# Fitting a nanobody to a mixed polar and nonpolar sheet

A surface of β-strands that mixes hydrophobic side chains with glutamates sets a binder two tasks: covering the greasy patches and accommodating the charges beside them. The target, a DUF1579 domain-containing protein from Psychrosphaera, presents such a site. The structures and binding effects described here are all computed, and none has been measured.

Target sequence: MNMKKIYCLLLSITLFCSSPYIHSETSQEEQVHLNLMSNVIGGKWWLGTDSYKVFEWGLGRTQIKMKHFMIEAGNEYIVSEGFFYYSPDSFSIKGISTFQKKGKAPELLEYFGNVENGSLEFIYKSITLDGEIEIYTETWKWVNENQYQWMLVSLEDDIPAKKGVYIRKPN

Starting nanobody: QVQLQESGGGLVQAGGSLRLSCVASGRSLSSWLMVWFRQAPGKERKFVAAIHYGIILYAESVKGRFTISRDNAKNTVHLQMNSLKPEDTAVYYCHSLDPLTGEQYWGKGTQVTVSS

Residues are numbered sequentially along each chain, not by an antibody scheme. In the starting model, the nanobody's CDR2 lies against the target's Phe112, Glu121 and Ile123, and CDR3 reaches the target's Thr137 and Val153. CDR1 touches the target's Ile123 and Leu155. The framework takes part too, with Phe37 against the target's Leu155, Phe47 against its Ile135 and Lys46 paired with its Glu132.

Each mutant makes one substitution in the nanobody and is compared with the template, meaning the best design up to that point.

## The CDR3 and CDR2 contacts

What does L97N do, placing an amide of similar size to leucine in CDR3?

Result: The substitution is predicted to be very harmful. Leu97 rests against the target's Thr137 and Val153, whereas the mutant cannot be reliably positioned on the target. Asparagine probably pays to shed its water here without replacing leucine's hydrophobic contact.

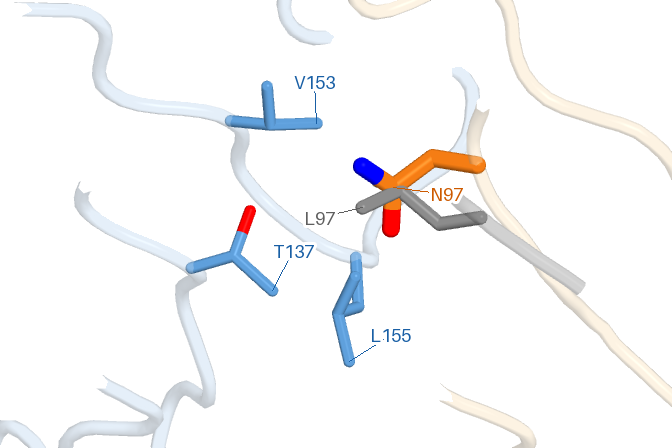
L97N near the target's Thr137, Val153 and Leu155, with the old side chain gray, the new one orange and target residues blue. Each close-up shows one of several predicted models, with close polar atoms joined by dashes; only those that persist from model to model count as bonds in the text.

How does Y53L fare, trading an aromatic ring in CDR2 for an aliphatic chain?

Result: It is predicted to be harmless, with no real gain. Leucine lies against the target's Glu116 as tyrosine did, and the binder's Trp106 picks up the target's Asp157. The ring seems dispensable in this setting, but the template stays unchanged.

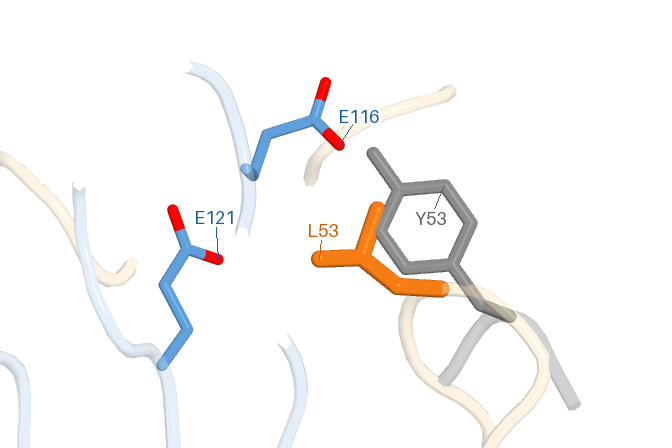
Y53L beside the target's Glu116 and Glu121.

What follows from H52R, which puts a longer, positive side chain in CDR2?

Result: The predicted effect is positive, and H52R enters the template. His52 hydrogen-bonds to the target's Glu121 and touches its Ile123; arginine instead forms a salt bridge with Glu121. The charge pairing apparently outweighs what is given up, including the contacts of the binder's Pro99 with the target's Glu121 and Thr139.

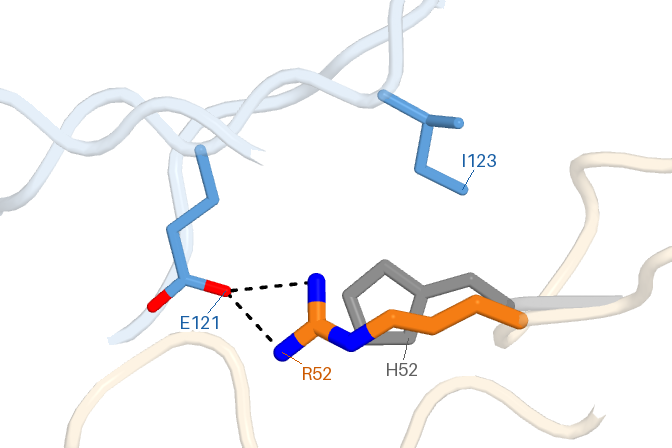
H52R with the target's Glu121 and Ile123.

## Across the three loops

What happens when L97F brings an aromatic ring into CDR3?

Result: The predicted effect is strongly negative. In the current template, Leu97 nestles among the target's Thr137, Val153 and Leu155, but phenylalanine yields no dependable binding arrangement. Hydrophobicity alone seems insufficient, perhaps because the rigid ring does not fit.

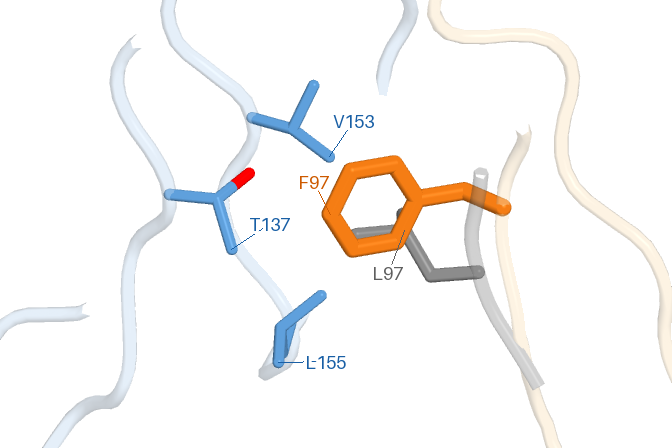
L97F among the target's Thr137, Val153 and Leu155.

How does CDR1 respond to the shorter, hydroxyl-bearing side chain of L33T?

Result: This is predicted to be severely harmful. Leu33 spans the target's Ile123 and Leu155, and with threonine the complex is no longer modelled with confidence. Threonine branches at the β-carbon, next to the backbone, and may lack the reach to cover this patch.

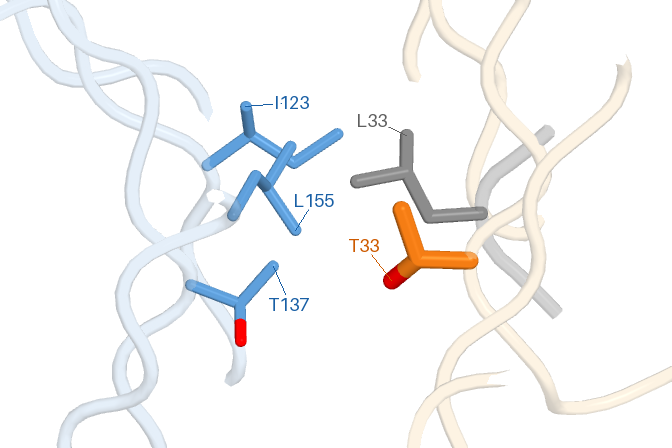
L33T near the target's Ile123, Thr137 and Leu155.

What comes of G54N, which gives a CDR2 glycine an amide side chain?

Result: The substitution is predicted to be helpful and joins H52R in the template. Gly54 has no lasting contact, while Asn54 hydrogen-bonds to the target's Asn114 and to the backbone of its Ser90 and Phe91. An amide can both donate and accept hydrogen bonds, which likely suits this polar edge.

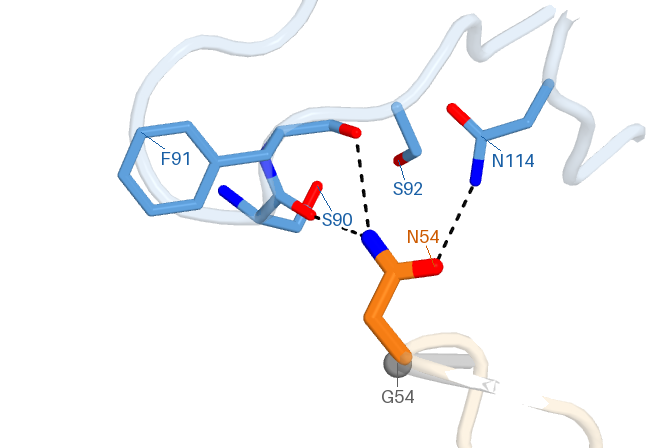
G54N beside the target's Ser90, Phe91, Ser92 and Asn114.

What is the effect of P99D, which introduces a carboxylate into CDR3?

Result: The predicted effect is negative. Pro99 touches the target's Thr137, whereas aspartate sits close to its Glu121, where like charges should repel. The binder's Gln104 gains the target's Val153, but the binder's Val35 and Leu97 lose the target's Leu155, and its Ile55 loses the target's Ile123.

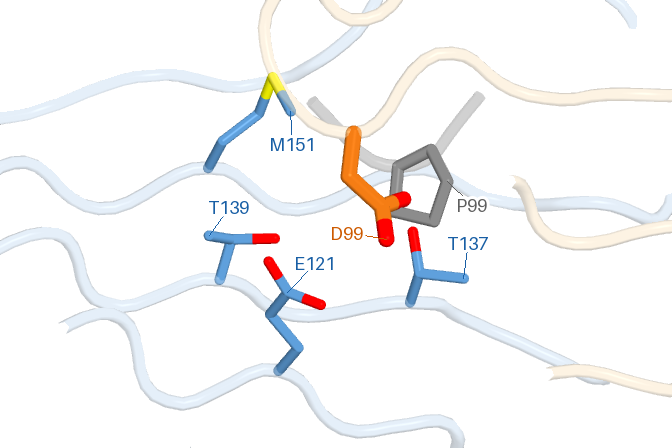
P99D near the target's Glu121, Thr137, Thr139 and Met151.

And L97M, with a flexible, unbranched chain in CDR3?

Result: It is predicted to be very harmful. Methionine keeps the target's Thr137 and Val153 but misses its Leu155, as the binder's Val35 now does too. The binder's Asn54 loses its bonds to the target's Phe91 and Asn114, while its Tyr53 gains one to the target's Glu116. Taken with asparagine and phenylalanine, this suggests that position 97 needs leucine's particular shape.

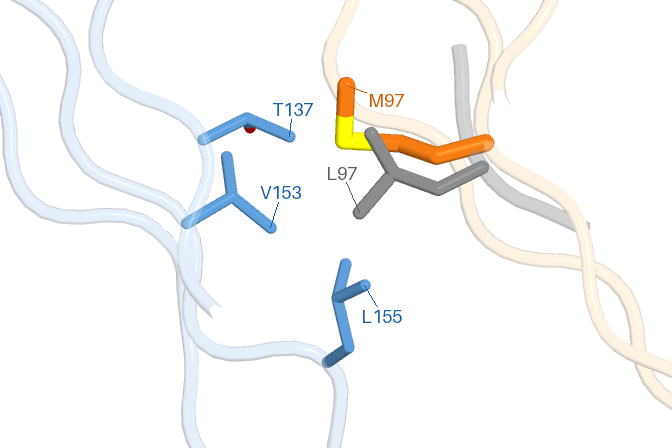
L97M with the target's Thr137, Val153 and Leu155.

Does it matter that I55L moves a side-chain branch in CDR2?

Result: Yes, the predicted effect is negative. Leucine retains isoleucine's contacts with the target's Phe112, Gly113 and Ile123 and adds its Asn114. The contacts do not explain the decline, and touching more residues need not mean a better fit.

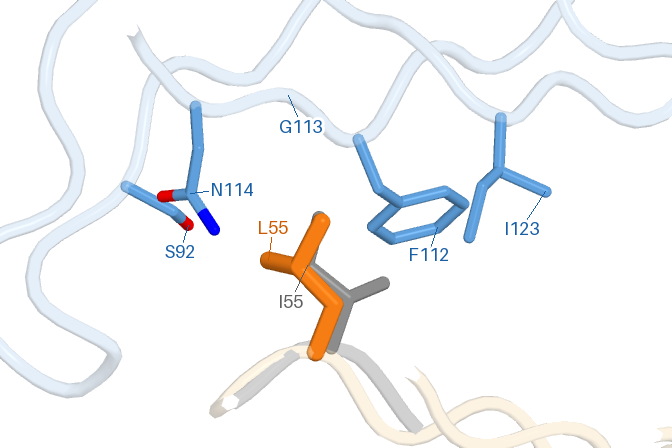
I55L against the target's Ser92, Phe112, Gly113, Asn114 and Ile123.

What about the reverse exchange, L33I, in CDR1?

Result: This substitution is predicted to be harmful. Isoleucine holds the target's Ile123 but swaps its Leu155 for Thr137, which the binder's Leu97 no longer touches. Like threonine, isoleucine is β-branched, so bulk near the backbone may be awkward here.

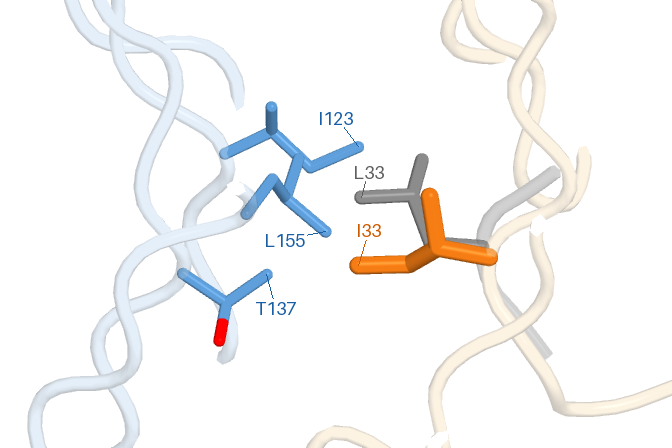
L33I near the target's Ile123, Thr137 and Leu155.

## Further along CDR3, and CDR2 again

What does shortening a CDR3 side chain through L100V do?

Result: The predicted effect is neutral, and the template keeps leucine. Leu100 only grazes the target's Glu121, Thr139 and Met151, and valine brushes Glu121 and Met151. So light a contact probably contributes little with either residue.

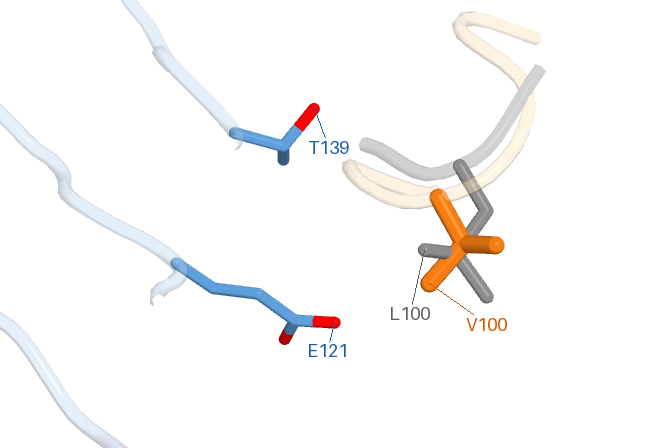
L100V beside the target's Glu121 and Thr139.

How does G102V fare, adding a branched hydrophobic group to CDR3?

Result: It is predicted to be harmful. Gly102 skims the target's Met151 and Val153; valine presses against both and reaches its Ala161. However, the binder's His95 loses the target's Leu155. The added bulk may displace the loop, or the backbone may need glycine's freedom.

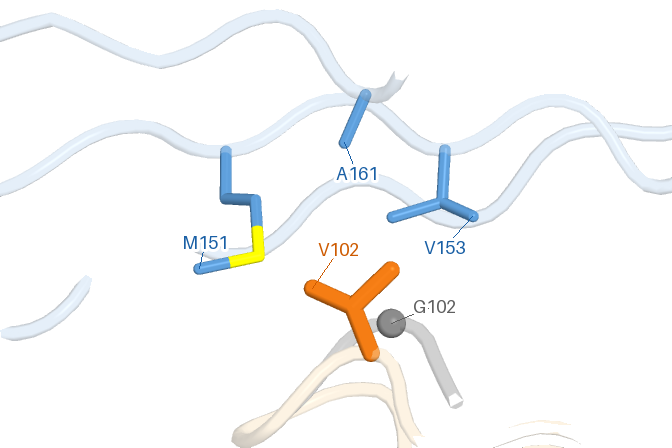
G102V with the target's Met151, Val153 and Ala161.

What happens when L57S puts a small polar residue in CDR2?

Result: A large negative effect is predicted. Leu57 covers the target's Phe112 and Ile123, and the serine mutant finds no trustworthy placement. Serine is probably too short and too polar to shield these side chains from water.

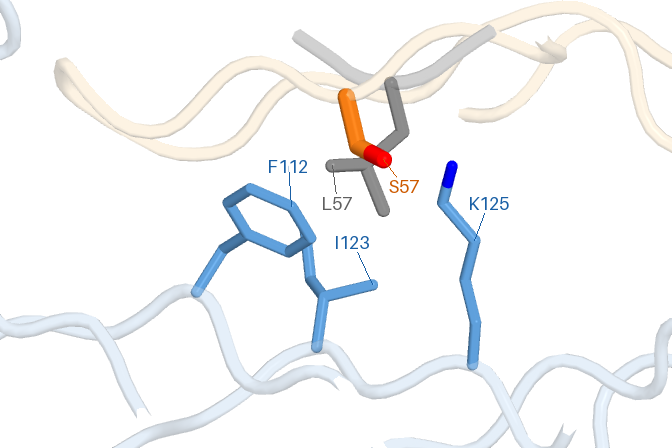
L57S near the target's Phe112, Ile123 and Lys125.

What follows when G102R adds a long, positive side chain to CDR3?

Result: The substitution is predicted to be very harmful. Where glycine scarcely meets the target, arginine forms a salt bridge with its Glu121, hydrogen-bonds to its Thr139 and leans on its Met151. The binder's Val35, Tyr53 and Asn54 change contacts just as in L97M. As with valine, new contacts apparently fail to repay the cost of replacing this glycine.

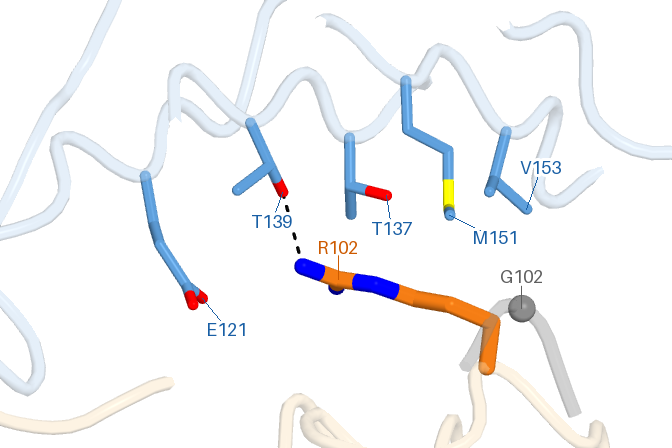
G102R among the target's Glu121, Thr137, Thr139, Met151 and Val153.

What does reversing a CDR2 charge through R52D do?

Result: The predicted effect is strongly negative. Arg52 pairs with the target's Glu121, while aspartate leaves the binding arrangement uncertain. Repulsion from that glutamate would fit the order seen here: arginine ahead of histidine, and aspartate well behind.

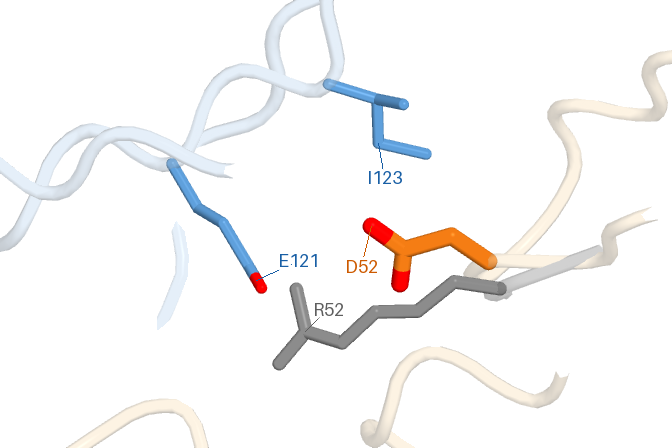
R52D near the target's Glu121 and Ile123.

Does removing a methyl group from CDR2 by A59G make a difference?

Result: Hardly; it is predicted to be harmless, and the template retains alanine. Ala59 has only a glancing contact with the target's Ile133, and glycine has no persistent one. The binder's Asn54 also loses its bond to the target's Phe91 backbone, at no apparent cost.

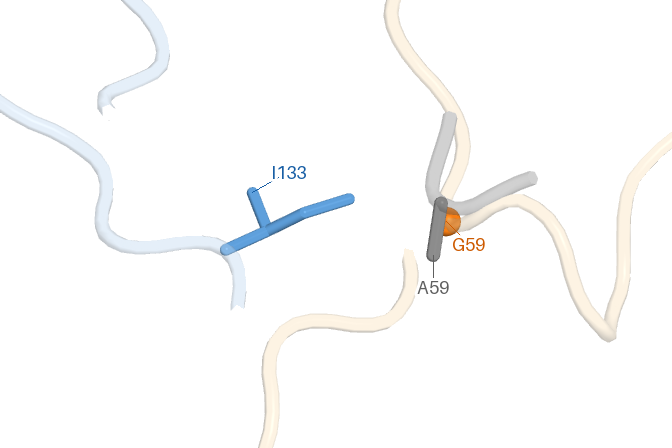
A59G beside the target's Ile133.

## CDR1 and the middle of CDR3

How does L33H fare, bringing a polar ring into CDR1?

Result: The predicted effect is neutral, so leucine stays. Histidine keeps the target's Ile123 but not its Leu155, and the binder's Ile55 loses the target's Ile123. Perhaps in compensation, the binder's Tyr58 and Pro99 gain backbone hydrogen bonds with the target's Lys125 and Thr139, respectively. Histidine, like leucine, branches farther out than threonine or isoleucine, suggesting that shape matters more than strict hydrophobicity here.

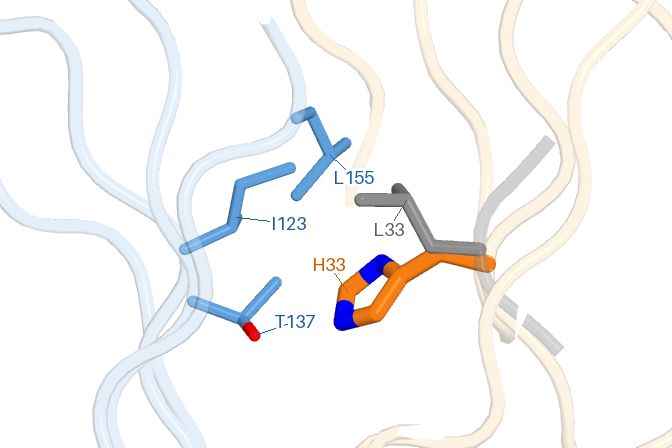
L33H with the target's Ile123, Thr137 and Leu155.

What is the effect of P99F, which replaces a CDR3 proline with a large aromatic residue?

Result: The substitution is predicted to be helpful and is carried forward. Proline touches the target's Thr137; phenylalanine extends across its Glu121, Phe122 and Ile123 as well, probably burying more surface without aspartate's repulsion. The binder's Gln104 gains the target's Val153. The binder's Val35, Tyr53 and Asn54 shift as in L97M and G102R, so those shifts alone cannot explain the opposite outcomes.

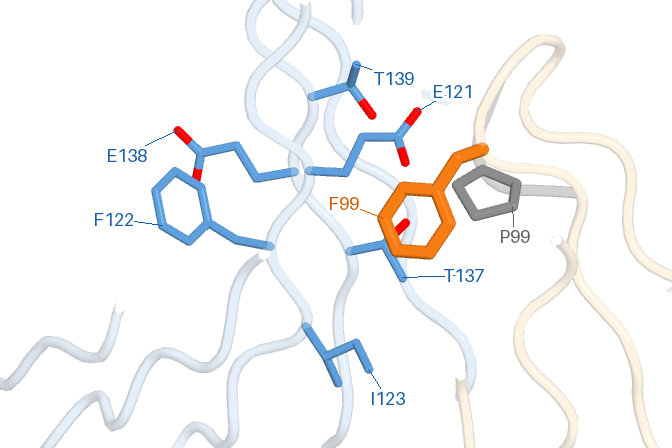
P99F against the target's Glu121, Phe122, Ile123, Thr137, Glu138 and Thr139.

## What the site asks of a binder

The best design combines H52R, G54N and P99F. It is predicted to bind far better than the starting nanobody, and its interface is modelled with confidence.

Final nanobody: QVQLQESGGGLVQAGGSLRLSCVASGRSLSSWLMVWFRQAPGKERKFVAAIRYNIILYAESVKGRFTISRDNAKNTVHLQMNSLKPEDTAVYYCHSLDFLTGEQYWGKGTQVTVSS

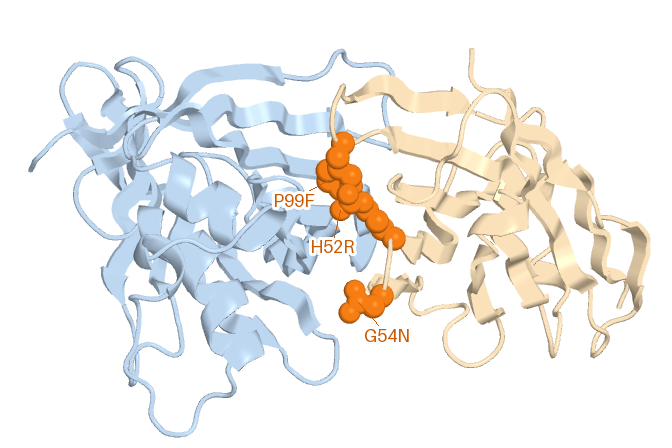
The whole final complex, with the target pale blue, the binder pale orange and side chains that differ from the start as orange spheres.

The predictions favor a closely fitted hydrophobic center: Leu57 over the target's Phe112 and Ile123, Ile55 alongside, Leu97 among the target's Thr137, Val153 and Leu155, and an aromatic ring at binder position 99. Binder position 33 takes leucine or histidine against the target's Ile123. Around this center, they favor arginine at binder position 52 to pair with the target's Glu121, and asparagine at 54, which still bonds to the target's Ser90 backbone in the final model. The framework contacts of Phe37, Lys46 and Phe47 persist but are untested.

Binder positions 53, 59 and 100 tolerate the substitutions tried. The predictions argue against acidic side chains at 52 or 99, β-branched ones at 33, a small polar one at 57, and replacing Ile55, Leu97 or Gly102, even when the newcomer has similar chemistry or makes additional contacts.